# Design review: a minibinder against a Flavobacteriaceae DUF306 protein

The binder covers a patch of β-strands, with adjoining loops and a little helix, on a DUF306 domain-containing protein from Flavobacteriaceae. The starting design, a 78-residue minibinder, pairs its third strand with a target strand and lays its second helix across the sheet. All structures and outcomes here are predictions from a structural model, plausible but unverified by measurement.

Target sequence: MKNLPLLFCAFLLFVSCSQENETENPVVNLQIDAREFETLSGIWNLEKVETLNSGNTSTPPSSVTIDFSLEDDSEISYVLNGNSTCNQYGGQLLSLKENSISFEQLYSTDMSCSDELNAFEGEYFSALFDTEEYKIEEGRLRLYSENKVLTFFR

Starting binder: MKKYYEFEDDNGSKLRIEQNGNFITVRFKSLEELRQQKALVKKVKKAAEEEGDKKLVKQLKMILKLLEQFEEKLEEKQ

Modelled complex:
């Protein structure tokens, strides 16, 4: 038992937390190229989600954004934040080098909206979470997962 | 594989965090609940700092930032 007096009525999982987080062994801060981050940095607005195997596209029914920034808190972090229709989300980059990008952990609020907004949000997060490559061309950012492409403009 | 974490203070306020792989969500139904959850996250983060649990501190710090950003967004719509 730990000294967490505020957590008292239920004795939940805090004491057991995170042991499986041994982690990743991120190949270090060397996984993020600072010059590539400068080109990625800033606010991007989602234009569409494309599904490669069908050719279908979906456009966001409301503003969806991704904002890449550098946080210099107690240590330097390469982070993202944004809107996902009716929720806010954020996370940290794990890698960014050449045309490769990946995220360490994504966090989101989970408020419910209309079925249409919720469905688009789910499609967006699924594509975002599975992203493994990126390209910036002609003022557009594209994030690629195996079957989906997210296209942003600024 | 989903994991659930629940925090409760002496006033009965609850914060429930759901983790599904690398995706963590926090649910609330109103600005008042968000503010209660924000206060609770601060208390739990402080306790985690005193316990030396750096991984939990990192997670709670990100959750706190997210709640603060969403609170700001809701207040601007006011």
């Amino acid at each position: 038992m730990k000294n967490l007096p505020l957590l008292f009525c239920a004795f939940l999982l805090f004491v057991s937390c995170s042991q499986e987080n041994e982690t990743e062994n991120p190949v270090v801060n060397l996984q993020i190229d600072a010059r590539e981050f400068e080109t990625l940095s800033g606010i991007w607005n989602l234009e569409k989600v494309e599904t490669l195997n069908s050719g279908n596209t979906s456009t966001p029914p409301s503003s969806v954004t991704i904002d890449f920034s550098l946080e210099d808190d107690s240590e330097i972090s390469y982070v993202l934040n944004g809107n996902s229709t009716c929720n806010q989300y954020g996370g940290q980059l794990l890698s960014l080098k050449e045309n490769s990008i990946s995220f360490e952990q994504l966090y989101s609020t989970d408020m419910s909206c209309s079925d249409e907004l919720n469905a688009f949000e789910g499609e967006y997060f699924s594509a975002l979470f599975d992203t493994e490559e990126y390209k910036i061309e002609e003022g557009r950012l594209r994030l690629y997962s195996e079957n989906k492409v997210l296209t942003f403009f600024r | 594989m989903k994991k659930y974490y629940e925090f409760e203070d002496d006033n009965g306020s609850k914060l429930r965090i759901e983790q599904n792989g690398n995706f963590i969500t926090v649910r609330f139904k109103s600005l008042e609940e968000l503010r209660q959850q924000k206060a609770l996250v601060k208390k739990v983060k402080k306790a985690a700092e005193e316990e030396g649990d750096k991984k939990l501190v990192k997670q709670l710090k990100m959750i706190l930032k997210l709640l603060e950003q969403f609170e700001e967004k809701l207040e601007e719509k006011q």

Each round mutates the current lead, meaning the best binder so far.

## Round 1: Leu56Val

Leu56, in the binder's second helix, has no lasting contact with the target. Relative to the starting design, Leu56Val is likely neutral for binding, and it is not kept. The pose shifts and the valine meets target Leu13, but this contact outside the main patch brings no evident benefit.

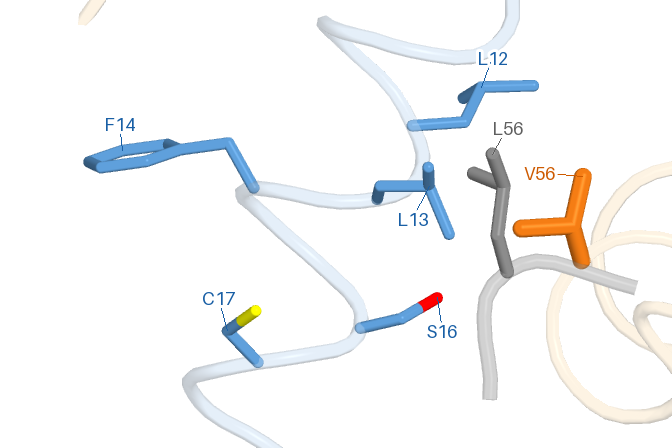
Leu56Val, with the old side chain in gray, the new one in orange, and target residues including Leu13 and Ser16 in blue. Here and below, any dashes link polar atoms that lie close in one sampled model; a bond that most other predictions lack is treated as absent in the text.

## Round 2: Phe28Val

Binder Phe28, in the loop after the third strand, rests against target Thr109 and Met111. If we introduce Phe28Val, what we expect to see is much tighter binding, and this becomes the current lead.

The valine keeps both contacts and adds a backbone hydrogen bond to target Asp110. In the shifted pose, binder Lys73 bonds to the backbone of target Thr85 and Asn87, and binder Leu74 reaches target Met111. The smaller, β-branched side chain probably lets the loop settle close enough to extend the strand pairing.

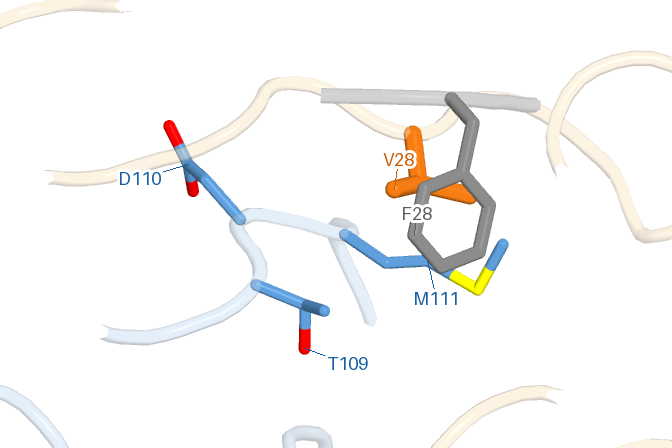
Phe28Val beside target Thr109, Asp110 and Met111.

## Round 3: Lys58Arg/Gln59Asp/Met62Phe

On the binder's second helix, Lys58 bonds to target Glu75 and Gln92, Gln59 grazes target Gln105, and Met62 lies against target Gln92 and Tyr107. Introducing Lys58Arg/Gln59Asp/Met62Phe is predicted to raise binding, and all three mutations join the current lead.

Arg58 forms salt bridges with target Glu75 and Glu104, Asp59 hydrogen-bonds to target Tyr107, and Phe62 adds target Val79 to the methionine's contacts. Better charge pairing and fuller enclosure of the tyrosine may both help, though their contributions cannot be separated.

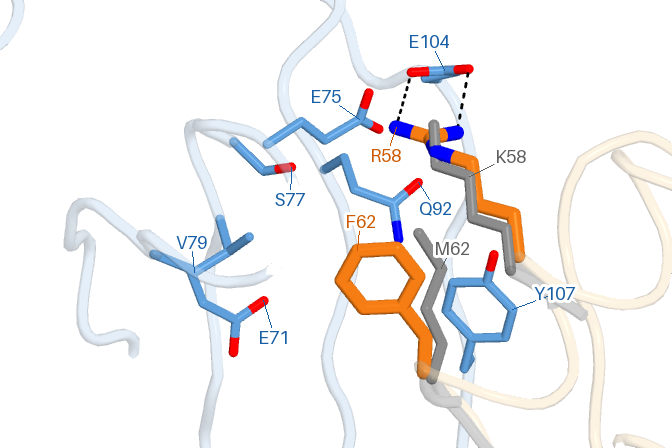
Met62Phe and Lys58Arg among target Glu75, Val79, Gln92, Glu104 and Tyr107.

## Round 4: Ser30His/Asp59Met/Leu66Val

Binder Ser30 brushes target Met111, Asp59 bonds to target Tyr107, and Leu66 nestles among target Gln88, Tyr89 and Tyr107 through Thr109. Ser30His/Asp59Met/Leu66Val is likely very detrimental to binding, so the current lead stands. The model cannot place this variant reliably. Removing the aspartate's hydrogen bond and shortening a central leucine are plausible causes.

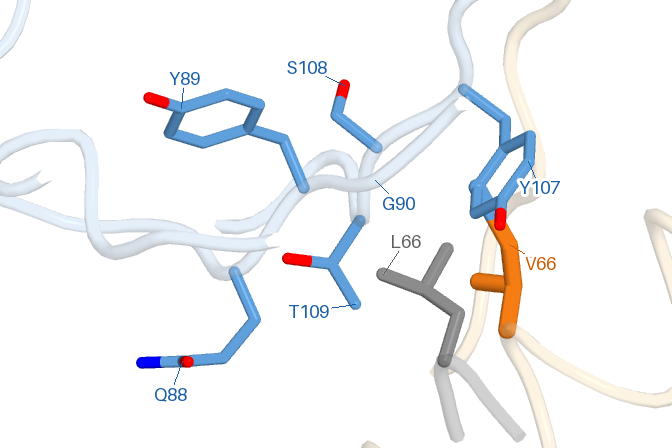
Leu66Val with target Gln88, Tyr89, Tyr107 and Thr109.

## Round 5: Asn20Lys

Asn20, on the binder's second strand, has no regular target partner. With Asn20Lys, we expect to see roughly steady binding, and the current lead is unchanged. The lysine forms a salt bridge with target Asp110, while binder Asn22 loses its backbone bond to target Leu106. The two changes may offset each other.

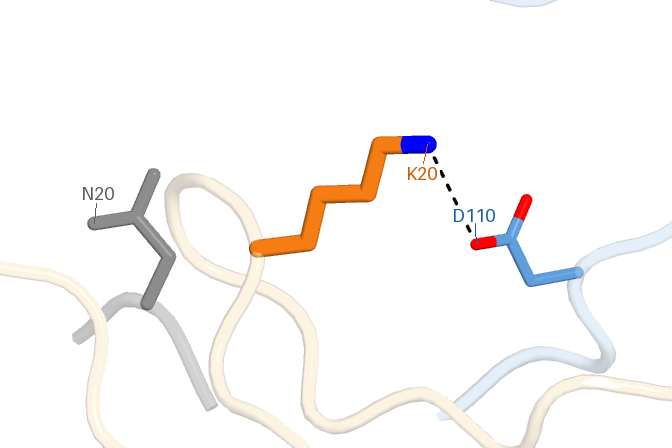
Asn20Lys near target Asp110, with the old binder laid onto the new pose.

## Round 6: Phe70Tyr

Phe70, on the binder's second helix, contacts target Asn87, Gln88, Thr109 and Met111. Introducing Phe70Tyr is predicted to lower binding, and it is dropped.

The tyrosine hydrogen-bonds to the backbone of target Cys86 but leaves target Asn87 and Thr109, and binder Val28 loses its bond to target Asp110. Accommodating the hydroxyl seems to cost more in packing and strand pairing than the new bond returns.

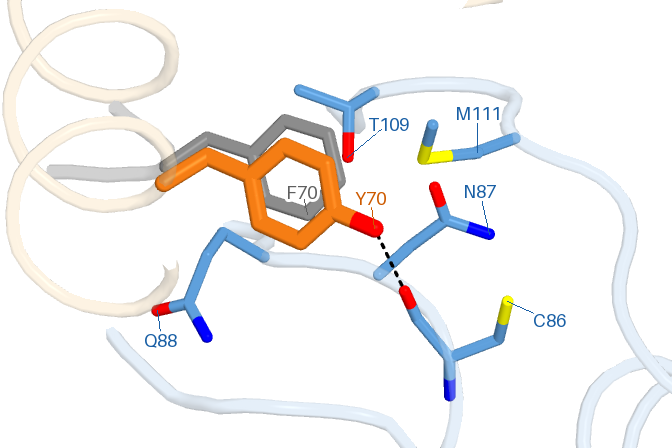
Phe70Tyr with target Cys86, Asn87, Gln88, Thr109 and Met111.

## Round 7: Val28Tyr/Phe70Leu/Lys73Asp

Binder Val28 pairs with target Asp110 and, like binder Phe70, touches target Thr109 and Met111. Binder Lys73 now only skims target Asn83 and Gln88. Val28Tyr/Phe70Leu/Lys73Asp is likely highly detrimental to binding and is set aside. No dependable complex emerges. An aromatic ring at position 28 may undo the gain of round 2, although either other mutation could contribute.

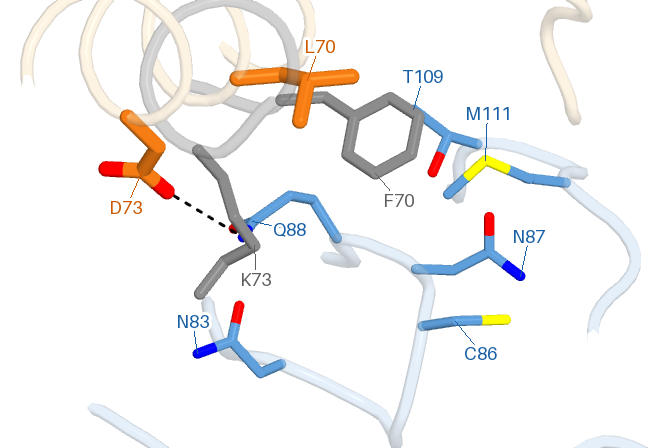
Phe70Leu and Lys73Asp with target Asn83, Gln88, Thr109 and Met111.

## Round 8: Phe23Glu/Val26His/Lys29Met

Binder Phe23 lies against target Leu106, Ser108, Phe125 and Phe129. Binder Val26 makes backbone bonds to target Ser108 and Asp110, and Lys29 grazes target Met111. If we introduce Phe23Glu/Val26His/Lys29Met, the prediction is much looser binding, so the current lead stays. The binder's placement becomes uncertain. Putting a carboxylate into a largely hydrophobic patch is one probable cause, and disturbing the paired strand is another.

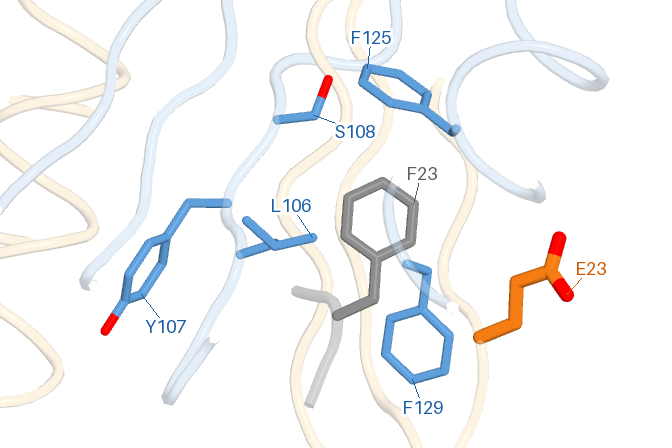
Phe23Glu, laid onto the earlier pose, with target Leu106, Phe125 and Phe129.

## Round 9: Val28Asn/Gln69Leu/Phe70Val

Binder Val28 lies along target Thr109 through Met111, Gln69 touches target Gln88, and Phe70 spans target Asn87, Gln88, Thr109 and Met111. Introducing Val28Asn/Gln69Leu/Phe70Val is expected to lower binding, and none is kept.

Asn28 makes only glancing contact and lacks the backbone bond to target Asp110. Leu69 retains target Gln88, while Val70 no longer reaches target Asn87. Binder Asn22 also loses its bond to target Leu106, suggesting that the pairing frays at both ends.

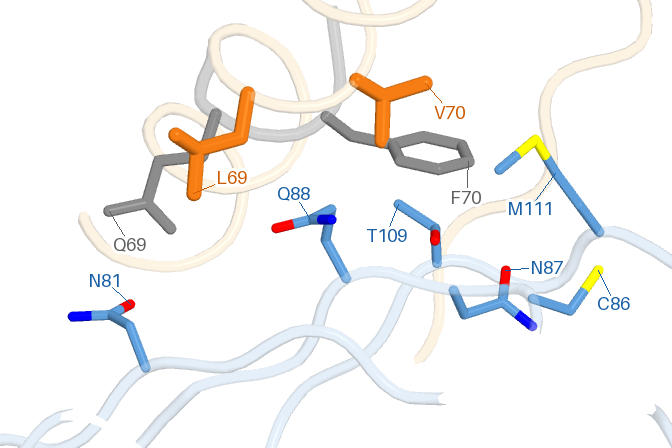
Phe70Val and Gln69Leu with target Asn81, Gln88, Thr109 and Met111.

## Round 10: Val26Gly

Binder Val26 holds target Ser108 and Asp110 through backbone hydrogen bonds. Val26Gly is likely severely detrimental to binding and is discarded. The model finds no convincing bound arrangement. Glycine can make the same bonds, but its flexibility probably destabilizes the strand that presents them. A side chain can therefore matter even where the backbone makes the contacts.

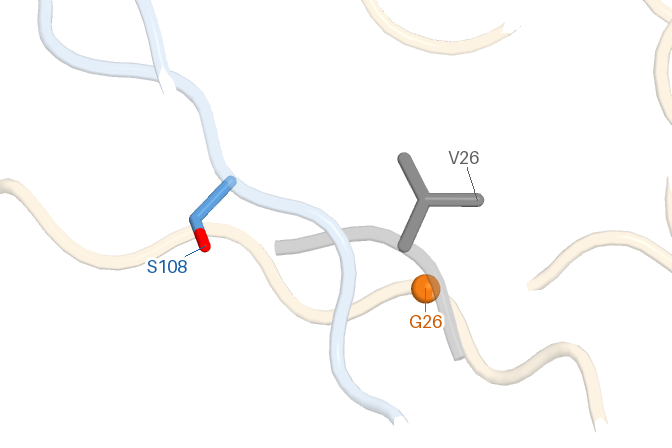
Val26Gly, laid onto the earlier pose, opposite target Ser108.

## Round 11: Ser30Met/Asp59Asn/Phe70Asp

Binder Ser30 lightly touches target Met111, Asp59 bonds to target Tyr107, and Phe70 sits among target Asn87, Gln88, Thr109 and Met111. With Ser30Met/Asp59Asn/Phe70Asp, we expect to see far looser binding, and the current lead holds. There is no trustworthy pose to inspect, but a short, charged residue at the packed position 70 is a reasonable suspect.

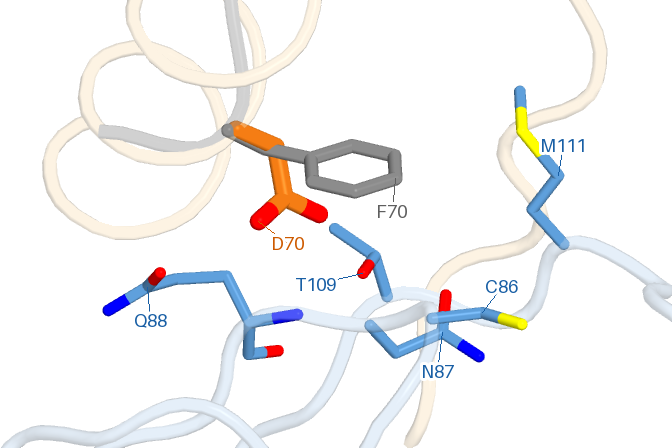
Phe70Asp, laid onto the earlier pose, with target Gln88, Thr109 and Met111.

## Round 12: Val28Phe/Asp59Asn/Phe62Met

Binder Val28 pairs with target Asp110, Asp59 bonds to target Tyr107, and Phe62 covers target Val79, Gln92 and Tyr107. Introducing Val28Phe/Asp59Asn/Phe62Met is predicted to lower binding sharply, and it is not adopted.

In the shifted pose, Asn59 still bonds to target Tyr107, but Phe28 lacks the backbone bond and Met62 misses target Val79. This agrees with round 2, where valine alone outperforms phenylalanine at position 28, though the other mutations may share the blame.

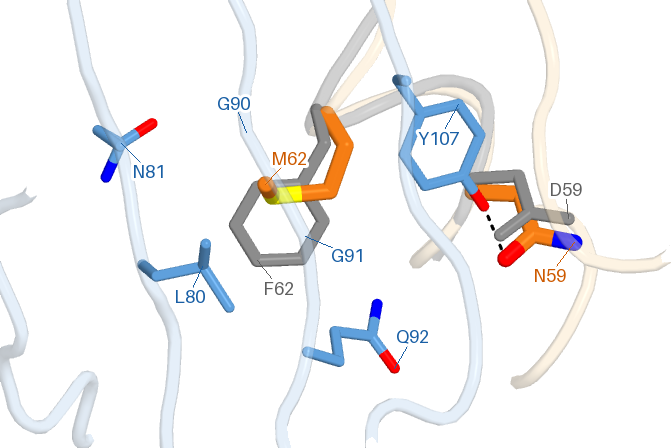
Phe62Met and Asp59Asn near target Gly90, Gly91 and Tyr107, with the old binder laid onto the new pose.

## Round 13: Thr25Val/Gln69Asn/Lys77Gln

Binder Thr25 skims target Ser108 and Asp110, Gln69 leans on target Gln88, and Lys77 has no stable target partner. Thr25Val/Gln69Asn/Lys77Gln is likely neutral for binding, leaving the current lead in place. Val25 rests against target Asp110, Asn69 keeps target Gln88, and Gln77 stays free. These positions appear peripheral enough to tolerate mild changes.

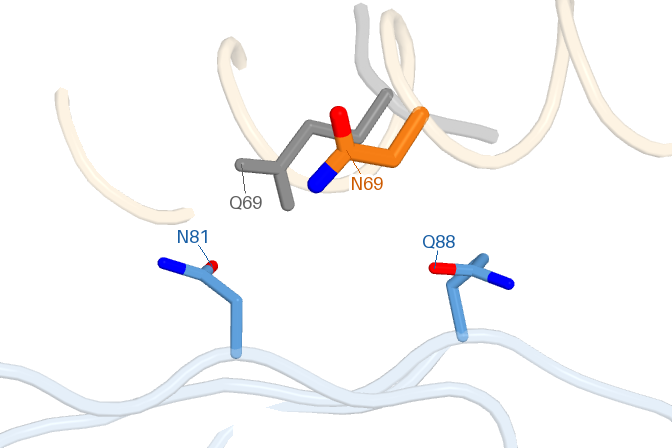
Gln69Asn beside target Asn81 and Gln88.

## Round 14: Thr25Asp/Lys29Tyr/Phe70Tyr

Binder Thr25 brushes target Ser108 and Asp110, Lys29 grazes target Met111, and Phe70 contacts target Asn87, Gln88, Thr109 and Met111. If we introduce Thr25Asp/Lys29Tyr/Phe70Tyr, the model shows much looser binding, and the variant is dropped.

Asp25 sits against the like charge of target Asp110, Tyr29 finds no partner, and binder Val28 loses its backbone bond as the pose moves. Repulsion plausibly compounds the penalty that Phe70Tyr carries alone.

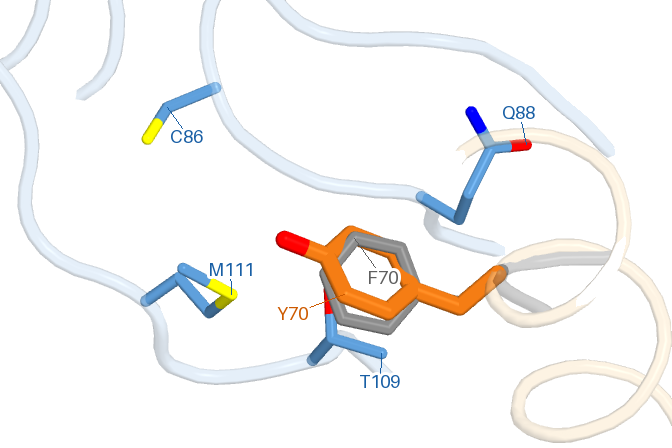
Phe70Tyr near target Gln88, Thr109 and Met111, with the old binder laid onto the new pose.

## Round 15: Thr25Ile/Leu66Thr/Phe70Ala

Binder Thr25 just reaches target Ser108 and Asp110, while binder Leu66 and Phe70 together cover target Asn87 through Tyr89, Tyr107 through Thr109, and Met111. Introducing Thr25Ile/Leu66Thr/Phe70Ala is expected to lower binding greatly, so the current lead remains.

Ile25 meets target Asp110, but Thr66 retains only target Gln88 and Ser108, and Ala70 only target Gln88. Binder Val28 again loses its backbone bond. The shorter side chains probably leave a gap between helix and sheet.

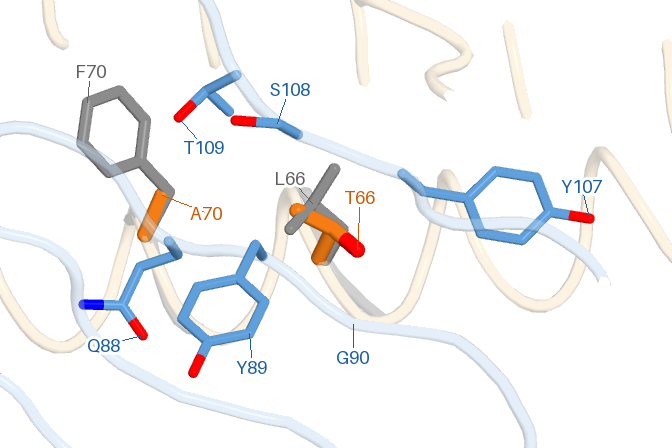
Leu66Thr and Phe70Ala near target Gln88, Tyr89, Ser108 and Thr109, with the old binder laid onto the new pose.

## Round 16: Ser30Arg/Arg58Tyr/Leu67Arg

Binder Arg58 bridges target Glu75 and Glu104, while binder Ser30 and Leu67 faintly touch target Met111 and Thr109, respectively. Ser30Arg/Arg58Tyr/Leu67Arg is likely very detrimental to binding and is not carried forward. The model settles on no clear complex. Tyrosine cannot supply the salt bridges, and arginine in place of Leu67 may upset the binder's own packing.

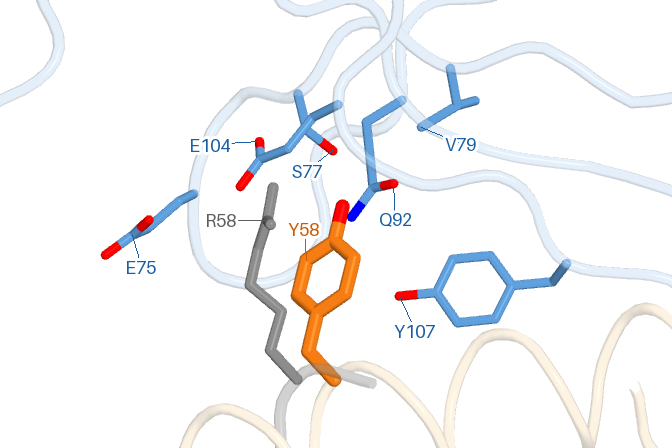
Arg58Tyr with target Glu75, Gln92, Glu104 and Tyr107.

## Round 17: Ile24Gln

Binder Ile24 touches target Gln105 and Tyr107 and makes backbone bonds to target Leu106 and Ser108. With Ile24Gln, we expect binding to stay about steady, and the current lead is retained. The glutamine loses target Gln105 but preserves the rest, suggesting that the backbone pairing matters more here than a hydrophobic side chain.

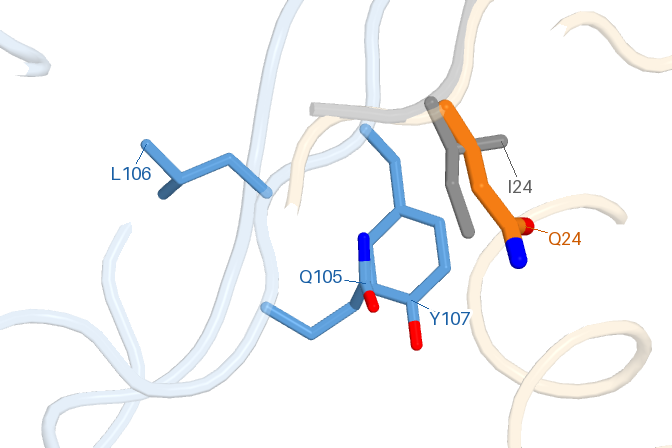
Ile24Gln along target Gln105, Leu106 and Tyr107.

## Round 18: Asn22Gly/Phe70Gln/Glu76Ala

Asn22, in a binder loop, touches target Gln105 and Phe129 and pairs with target Leu106. Binder Phe70 contacts target Asn87, Gln88, Thr109 and Met111, while binder Glu76 makes no lasting contact. Introducing Asn22Gly/Phe70Gln/Glu76Ala is predicted to raise binding, and this becomes the current lead.

Gln70 keeps most of the ring's contacts and hydrogen-bonds to target Thr109 and the backbone of target Gln88. Gly22 bonds through its backbone to target Gln105, and Ala76 stays off the interface. Flexible glutamine may satisfy this partly polar site without disturbing the strand pairing as tyrosine does, but its effect is not isolated.

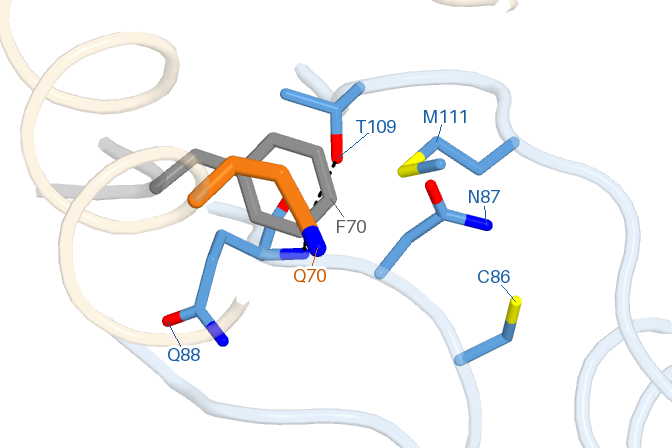
Phe70Gln with target Asn87, Gln88, Thr109 and Met111.

## Round 19: Val26Ser/Lys61His/Phe62Val

Binder Val26 pairs with target Ser108 and Asp110, Lys61 bridges target Glu71 and Asp73, and Phe62 covers target Val79, Gly91 and Tyr107. Val26Ser/Lys61His/Phe62Val is likely strongly detrimental to binding and is rejected.

The pose shifts, Ser26 loses both backbone bonds, His61 keeps only a hydrogen bond to target Asp73, and Val62 scarcely reaches target Gly90 and Tyr107. Strand and helix appear to lose their grip together.

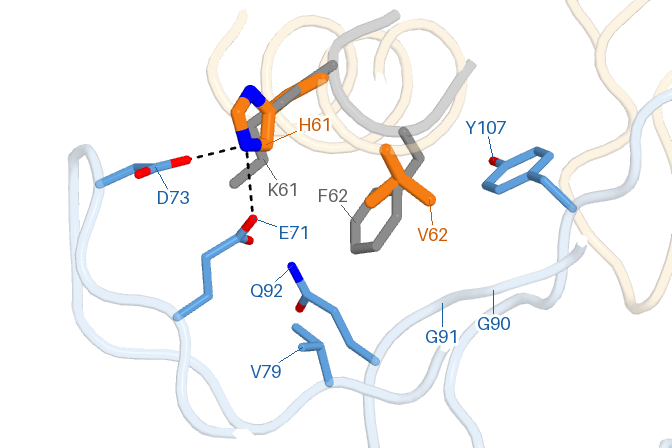
Phe62Val and Lys61His with target Glu71, Asp73, Val79 and Tyr107.

## The best design

The round 18 design is the best overall, with far better predicted binding than the start and a confidently modelled interface. It carries Asn22Gly/Phe28Val/Lys58Arg/Gln59Asp/Met62Phe/Phe70Gln/Glu76Ala.

Final binder: MKKYYEFEDDNGSKLRIEQNGGFITVRVKSLEELRQQKALVKKVKKAAEEEGDKKLVRDLKFILKLLEQQEEKLEAKQ

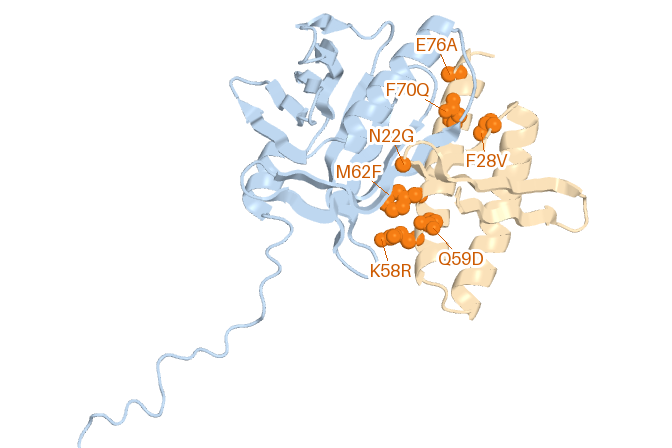
The final complex, with the target in pale blue, the binder in pale orange, and side chains that differ from the start as orange spheres.

## What this target wants from a binder

The predictions favor backbone pairing of binder positions 24, 26 and 28 with target Leu106, Ser108 and Asp110. Single mutations support valine over glycine at 26 and over phenylalanine at 28, while 24 accepts isoleucine or glutamine. Binder Phe23 appears to suit the hydrophobic patch around target Leu106 and Phe125.

On the binder's helix, where the evidence comes mostly from combined mutations, they favor phenylalanine at 62, leucine at 66, and a hydrogen-bonding residue such as aspartate at 59, all surrounding target Tyr107. Positive charges at 58 and 61 complement target Glu104, Glu71 and Asp73. Position 70 does best with glutamine or phenylalanine, both uncharged and long enough to span target Gln88, Thr109 and Met111.

The predictions argue against loosening the paired strand, aromatic residues at 28, smaller side chains at 62 or 66, tyrosine or short residues at 70, and acidic residues at 23 or 25. Extra peripheral contacts from positions 20 and 56 bring no clear predicted gain.